# Comparing minibinder variants against an archaeal archease

The target is archease, a protein from Archaea, and the sequence used here may cover just one domain of it.

Target sequence: MIRIIEHTADIGIEVEGKNLEDAFSEAAIGLTSLMVYFEKILCIERREIRIESSDIESLLIKFLSEILYLFDAESMVFSSFEVKIEGNSLKAILCGERYSREKHGSKLNVKAVTYHMLQVDPSGKVRVIFDI

The starting minibinder has 79 residues: GRLEEYVRRIEEAVERGDMEELREILEEMARELSVEEFSEVAHALQELSDNVSPSMRGVYDAFMFLQHDVFMEMKRAAQ

The site spans a target helix carrying K62, S65, E66, Y69, D72 and A73, a loop from S53 to D55, and a stretch of strand and loop that includes K111 and Y115. The binder faces it with its third and fourth helices.

All structures and outcomes here come from computed predictions of the interface, and none is measured. Each candidate makes one change to the reference, meaning the best design so far.

1. Problem: Binder Q46, on helix 3, rests against target S65 and hydrogen bonds to E66. What does Q46L do? Solution: The candidate ranks better and becomes the reference. Leucine keeps the S65 contact without the hydrogen bond, suggesting that nonpolar packing suits this spot on the target helix.

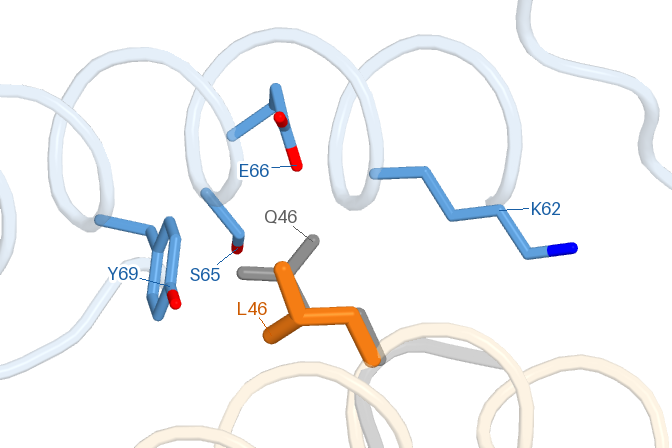
Q46L beside target K62, S65, E66 and Y69, with the old side chain gray, the new one orange and target residues blue. Dashes in these pictures mark polar contacts in a single prediction; the description keeps to bonds found in a majority of the models.

2. Problem: Binder S39, earlier in helix 3, only grazes target Y69 and A73. How does S39A fare? Solution: It gives a better predicted binder and is kept. Alanine touches the same residues just as lightly, so contacts do not explain the gain. Its greater preference for helices may contribute.

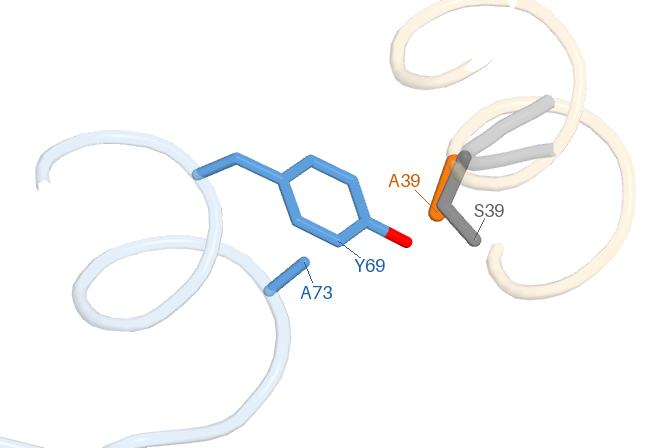
S39A near target Y69 and A73.

3. Problem: On helix 4, binder H68 hydrogen bonds to target D72 and leans on K111. What happens with H68W? Solution: The calculation strongly disfavors it, and histidine stays. The binder can no longer be placed with confidence. Possibly the larger indole cannot fit where histidine makes its polar contact.

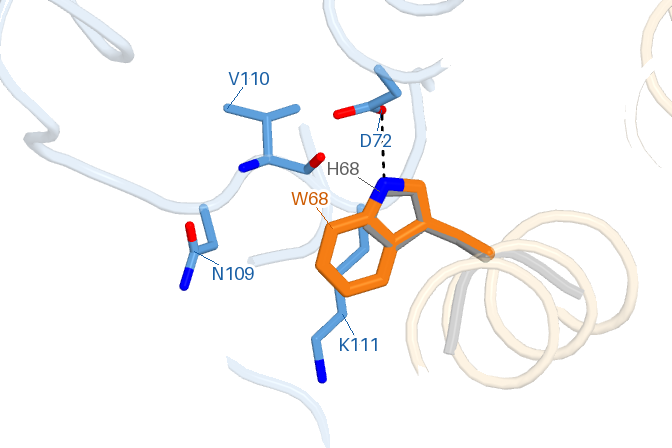
H68W with target D72, N109, V110 and K111.

4. Problem: Binder E47, on helix 3, forms a salt bridge with target K62. Does shortening it through E47D matter? Solution: The ranking hardly moves, so the reference keeps glutamate. Aspartate makes the same bridge, which suggests that either acid can reach the flexible lysine.

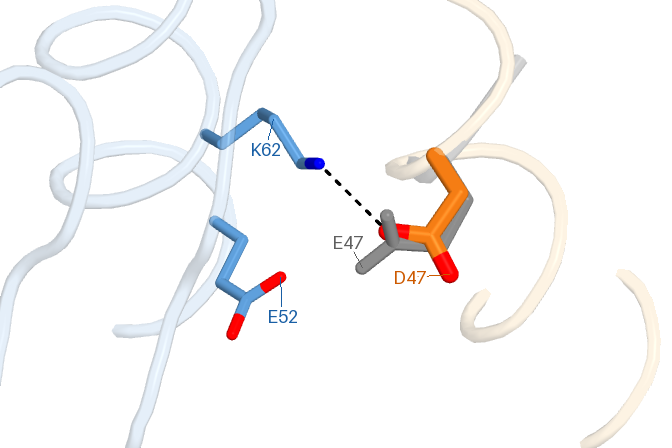
E47D near target E52 and K62.

5. Problem: Binder L46 lies against target S65. How does the aromatic ring of L46F compare? Solution: This candidate is a poorer predicted binder, and leucine remains. Phenylalanine touches both S65 and Y69, so the added contact does not account for the result. A broad, rigid ring may fit less comfortably than leucine.

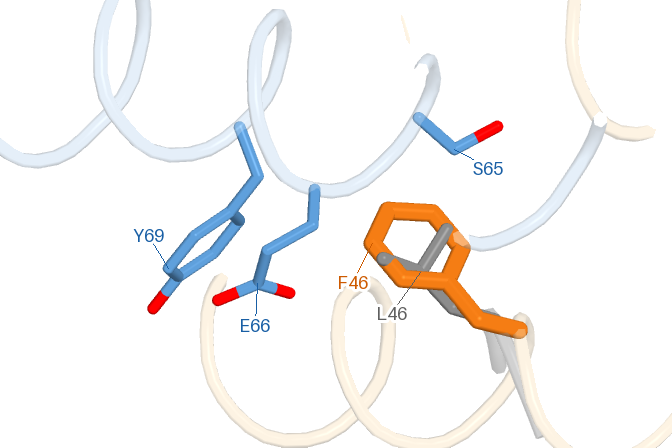
L46F beside target S65, E66 and Y69.

6. Problem: Binder D69, on helix 4, sits against target K111 and pairs with its charge. What follows from D69W? Solution: It ranks far worse and is dropped. The prediction yields no reliable arrangement of the complex. Losing the salt bridge, adding a bulky ring, or both could be responsible.

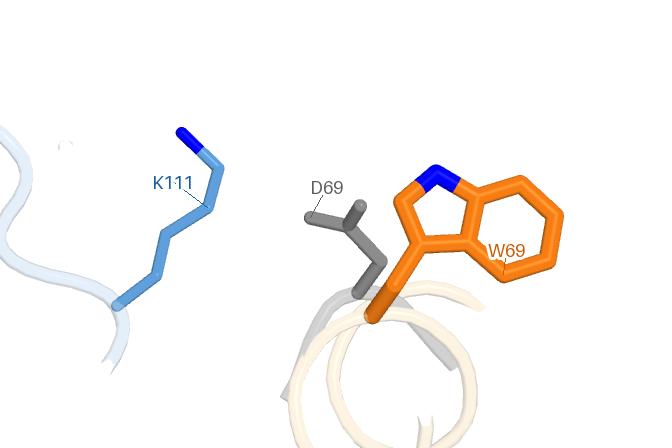
D69W with target K111.

7. Problem: Binder F65, also on helix 4, contacts target T8, K111 and D131. What is the effect of F65A? Solution: The candidate is a far better predicted binder and takes over as the reference. Alanine touches only D131, while binder H68 gains a hydrogen bond to the backbone of target V110. Removing the ring may let helix 4 settle more snugly against this strand and loop.

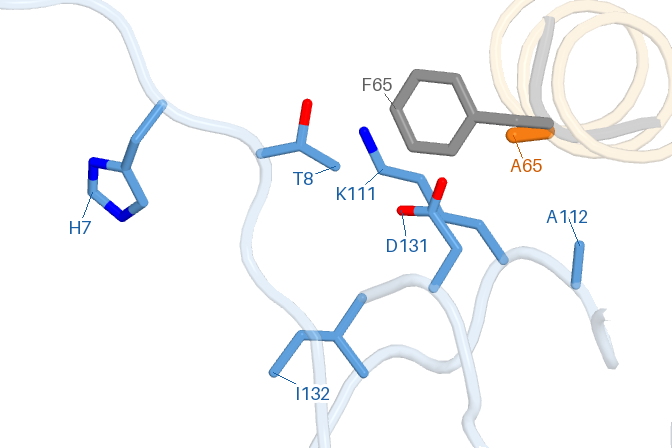
F65A among target T8, K111, A112 and D131.

8. Problem: With A65 in place, binder E47 still pairs with target K62. How does E47D fare in this setting? Solution: The two designs rank about level, and E47 stays. The salt bridge again survives, so side-chain length seems to matter little between these acids.

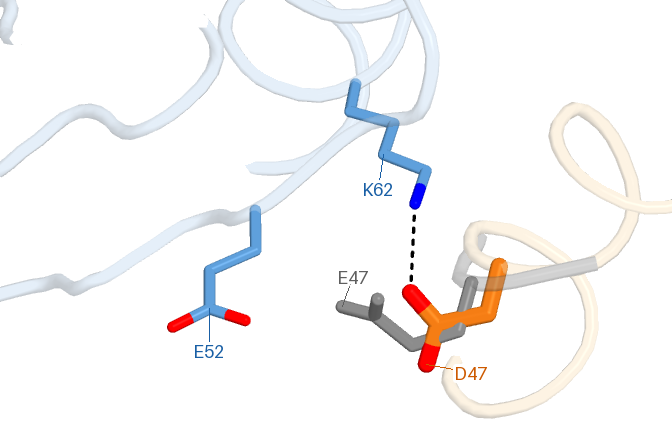
E47D alongside target E52 and K62.

9. Problem: Binder K75, late in helix 4, donates a hydrogen bond to the backbone of target D72. What does K75H bring? Solution: It is heavily disfavored, leaving the reference unchanged. Histidine makes no lasting contact with the target, probably because it lacks lysine's reach. It is also mostly uncharged at neutral pH.

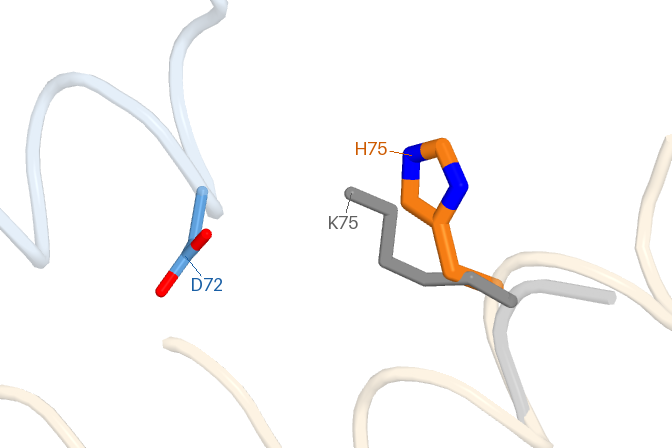
K75H with target D72.

10. Problem: Binder R57, on helix 4, forms a salt bridge with target D55 and lies along Y115. Where does R57M rank? Solution: About where the reference does, so it is not adopted. Methionine gives up the bridge but still meets Y115, and binder S49 gains a hydrogen bond to that tyrosine. Either the bridge contributes little or the new bond offsets its loss.

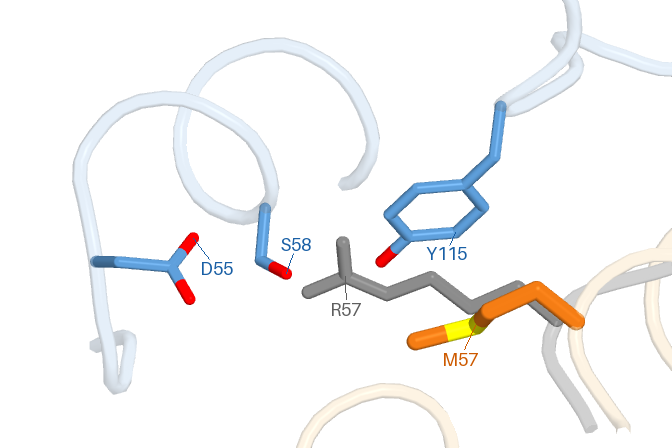
R57M near target D55, S58 and Y115.

11. Problem: Binder S49, toward the end of helix 3, touches target Y115. What comes of S49P? Solution: The calculation favors it, and it is carried forward. Proline rests against target K62. Binder L46 now also reaches target E66 and Y69, and the backbone of binder A39 hydrogen bonds to Y69. Meanwhile, binder D50 lets go of target S53, and binder H43 loses its packing against E66. Proline often disturbs helices, but here it may nudge helix 3 into a better overall fit.

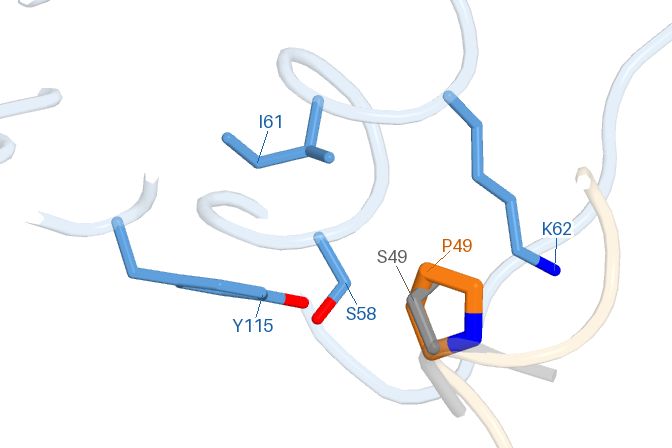
S49P among target S58, I61, K62 and Y115.

12. Problem: Binder H43, on helix 3, hydrogen bonds to target E66 and sits against Y69. How does H43Y compare? Solution: There is no clear difference, and histidine is retained. Tyrosine keeps the Y69 contact without the E66 bond, and binder A42 also meets Y69. Extra packing may make up for the missing bond.

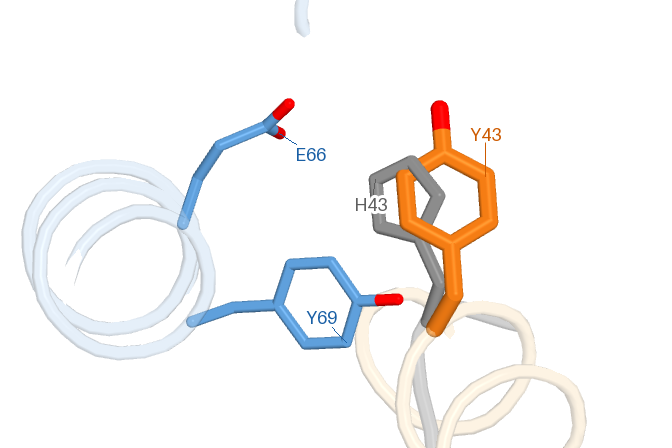
H43Y beside target E66 and Y69.

13. Problem: Binder A39 hydrogen bonds to target Y69 through its backbone. What does the longer side chain of A39M do? Solution: Predicted binding is essentially unchanged, so alanine stays. The backbone bond persists and methionine reaches target A73, but binder H43 loses its bond to target E66. These effects may cancel, or both may be minor.

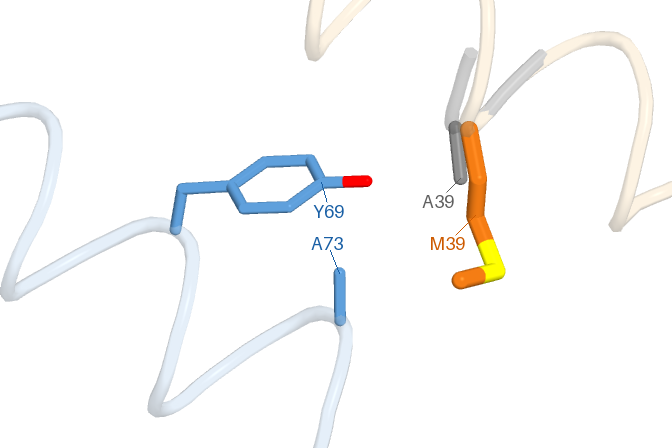
A39M near target Y69 and A73.

14. Problem: Binder H43 has its bond to target E66 and its contact with Y69. What if the change is H43I? Solution: The candidate ranks worse and is set aside. Isoleucine touches Y69, but both the E66 bond and binder A39's backbone bond to Y69 disappear. Since tyrosine drops the E66 bond at no clear cost, the likelier cause is replacing a flat ring with a branched side chain.

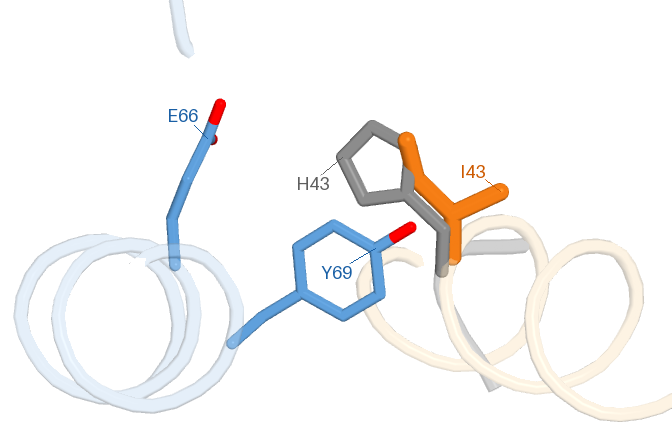
H43I beside target E66 and Y69.

15. Problem: Binder D50, on helix 3, hydrogen bonds to the backbone of target S54 and forms a salt bridge with K62. What does D50T do? Solution: It makes a poorer predicted binder and is not kept. Threonine offers only a hydrogen bond to K62. Binder H43 gains packing against target E66 and binder R57 bonds to target S58, while binder L46 loses target Y69. A neutral hydroxyl seems unable to replace an acid that links loop and helix.

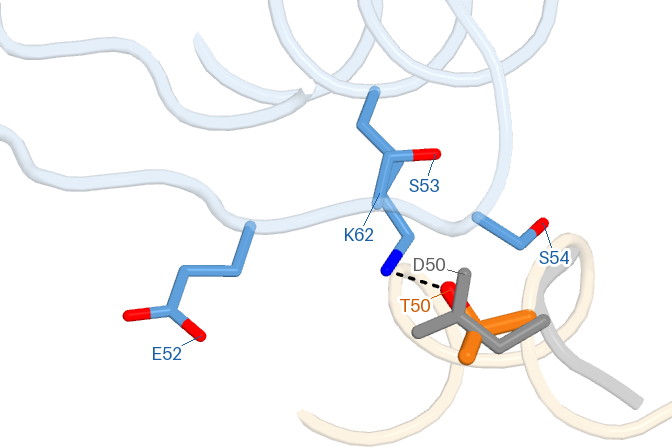
D50T with target E52, S53, S54 and K62.

16. Problem: Binder D50 links target S54 and K62. How does the nonpolar change D50L fare? Solution: It ranks far worse, and aspartate stays. Leucine only brushes those residues. Binder E47 loses its bridge to K62 and sits near the like charge of target E66, while binder A39 loses its bond to Y69 and binder L46 its contact with E66. New contacts, from binder H43 to E66 and from the binder's L48 backbone to K62, apparently cannot offset the disrupted charge pairing.

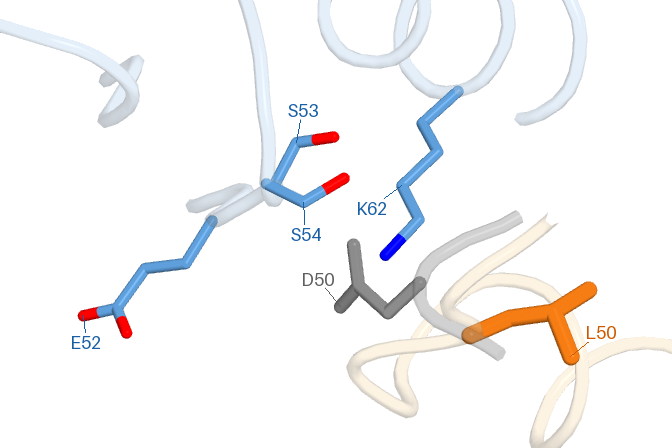
D50L with target E52, S53, S54 and K62.

17. Problem: Binder F71, on helix 4, covers target D72 and A73. What is the result of F71P? Solution: The candidate is a much poorer predicted binder, so phenylalanine remains. Proline has no consistent target contact. Binder H68 loses its bonds to target D72 and V110, and binder A39 its bond to Y69, although binder D61 gains one to the backbone of target H116. Both the missing ring and a distorted helix could contribute.

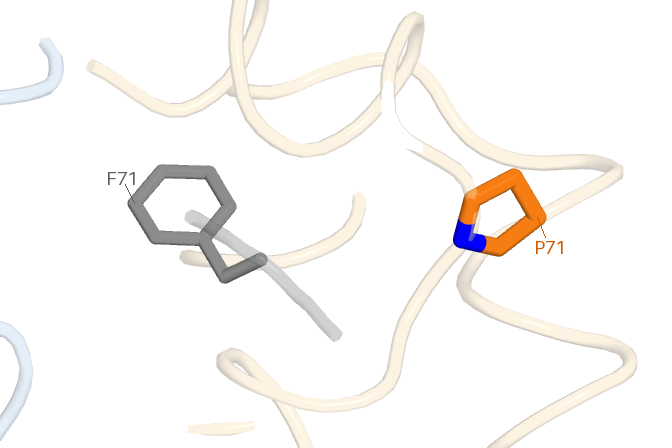
F71P, with the old binder overlaid on the new pose.

The best design overall combines Q46L, S39A, F65A and S49P. It ranks far better than the start, and its interface is predicted with confidence.

Final sequence: GRLEEYVRRIEEAVERGDMEELREILEEMARELSVEEFAEVAHALLELPDNVSPSMRGVYDAFMALQHDVFMEMKRAAQ

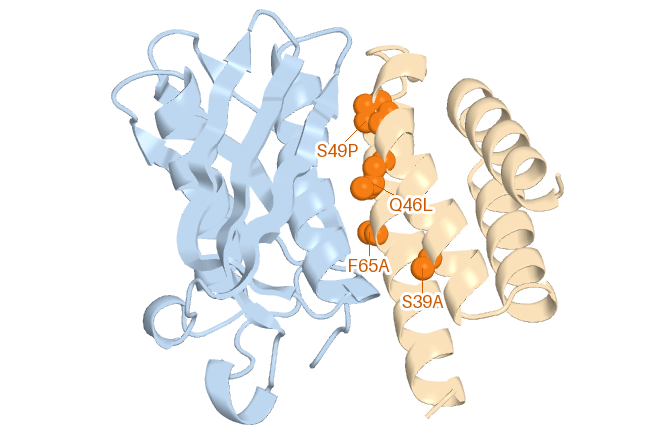
The final complex, with the target pale blue, the binder pale orange and side chains that differ from the start as orange spheres.

So what does this target want from a binder? On helix 3, the predictions favor aspartate at position 50, joining target S54 and K62, with either acid at 47. Leucine suits position 46 better than glutamine or phenylalanine, and position 43 prefers a flat ring against target Y69. Alanine is enough at 39, and proline outranks serine at 49.

On helix 4, they favor a small side chain at 65, with H68 and D69 beside target K111, and F71 and K75 beside target D72. Binder R57, Y60 and D61 gather around target Y115, though methionine serves about as well at 57 and the other two are untested. The predictions argue against tryptophan at 68 or 69, phenylalanine at 65, proline at 71, histidine at 75, isoleucine at 43, and threonine or leucine in place of the acid at 50.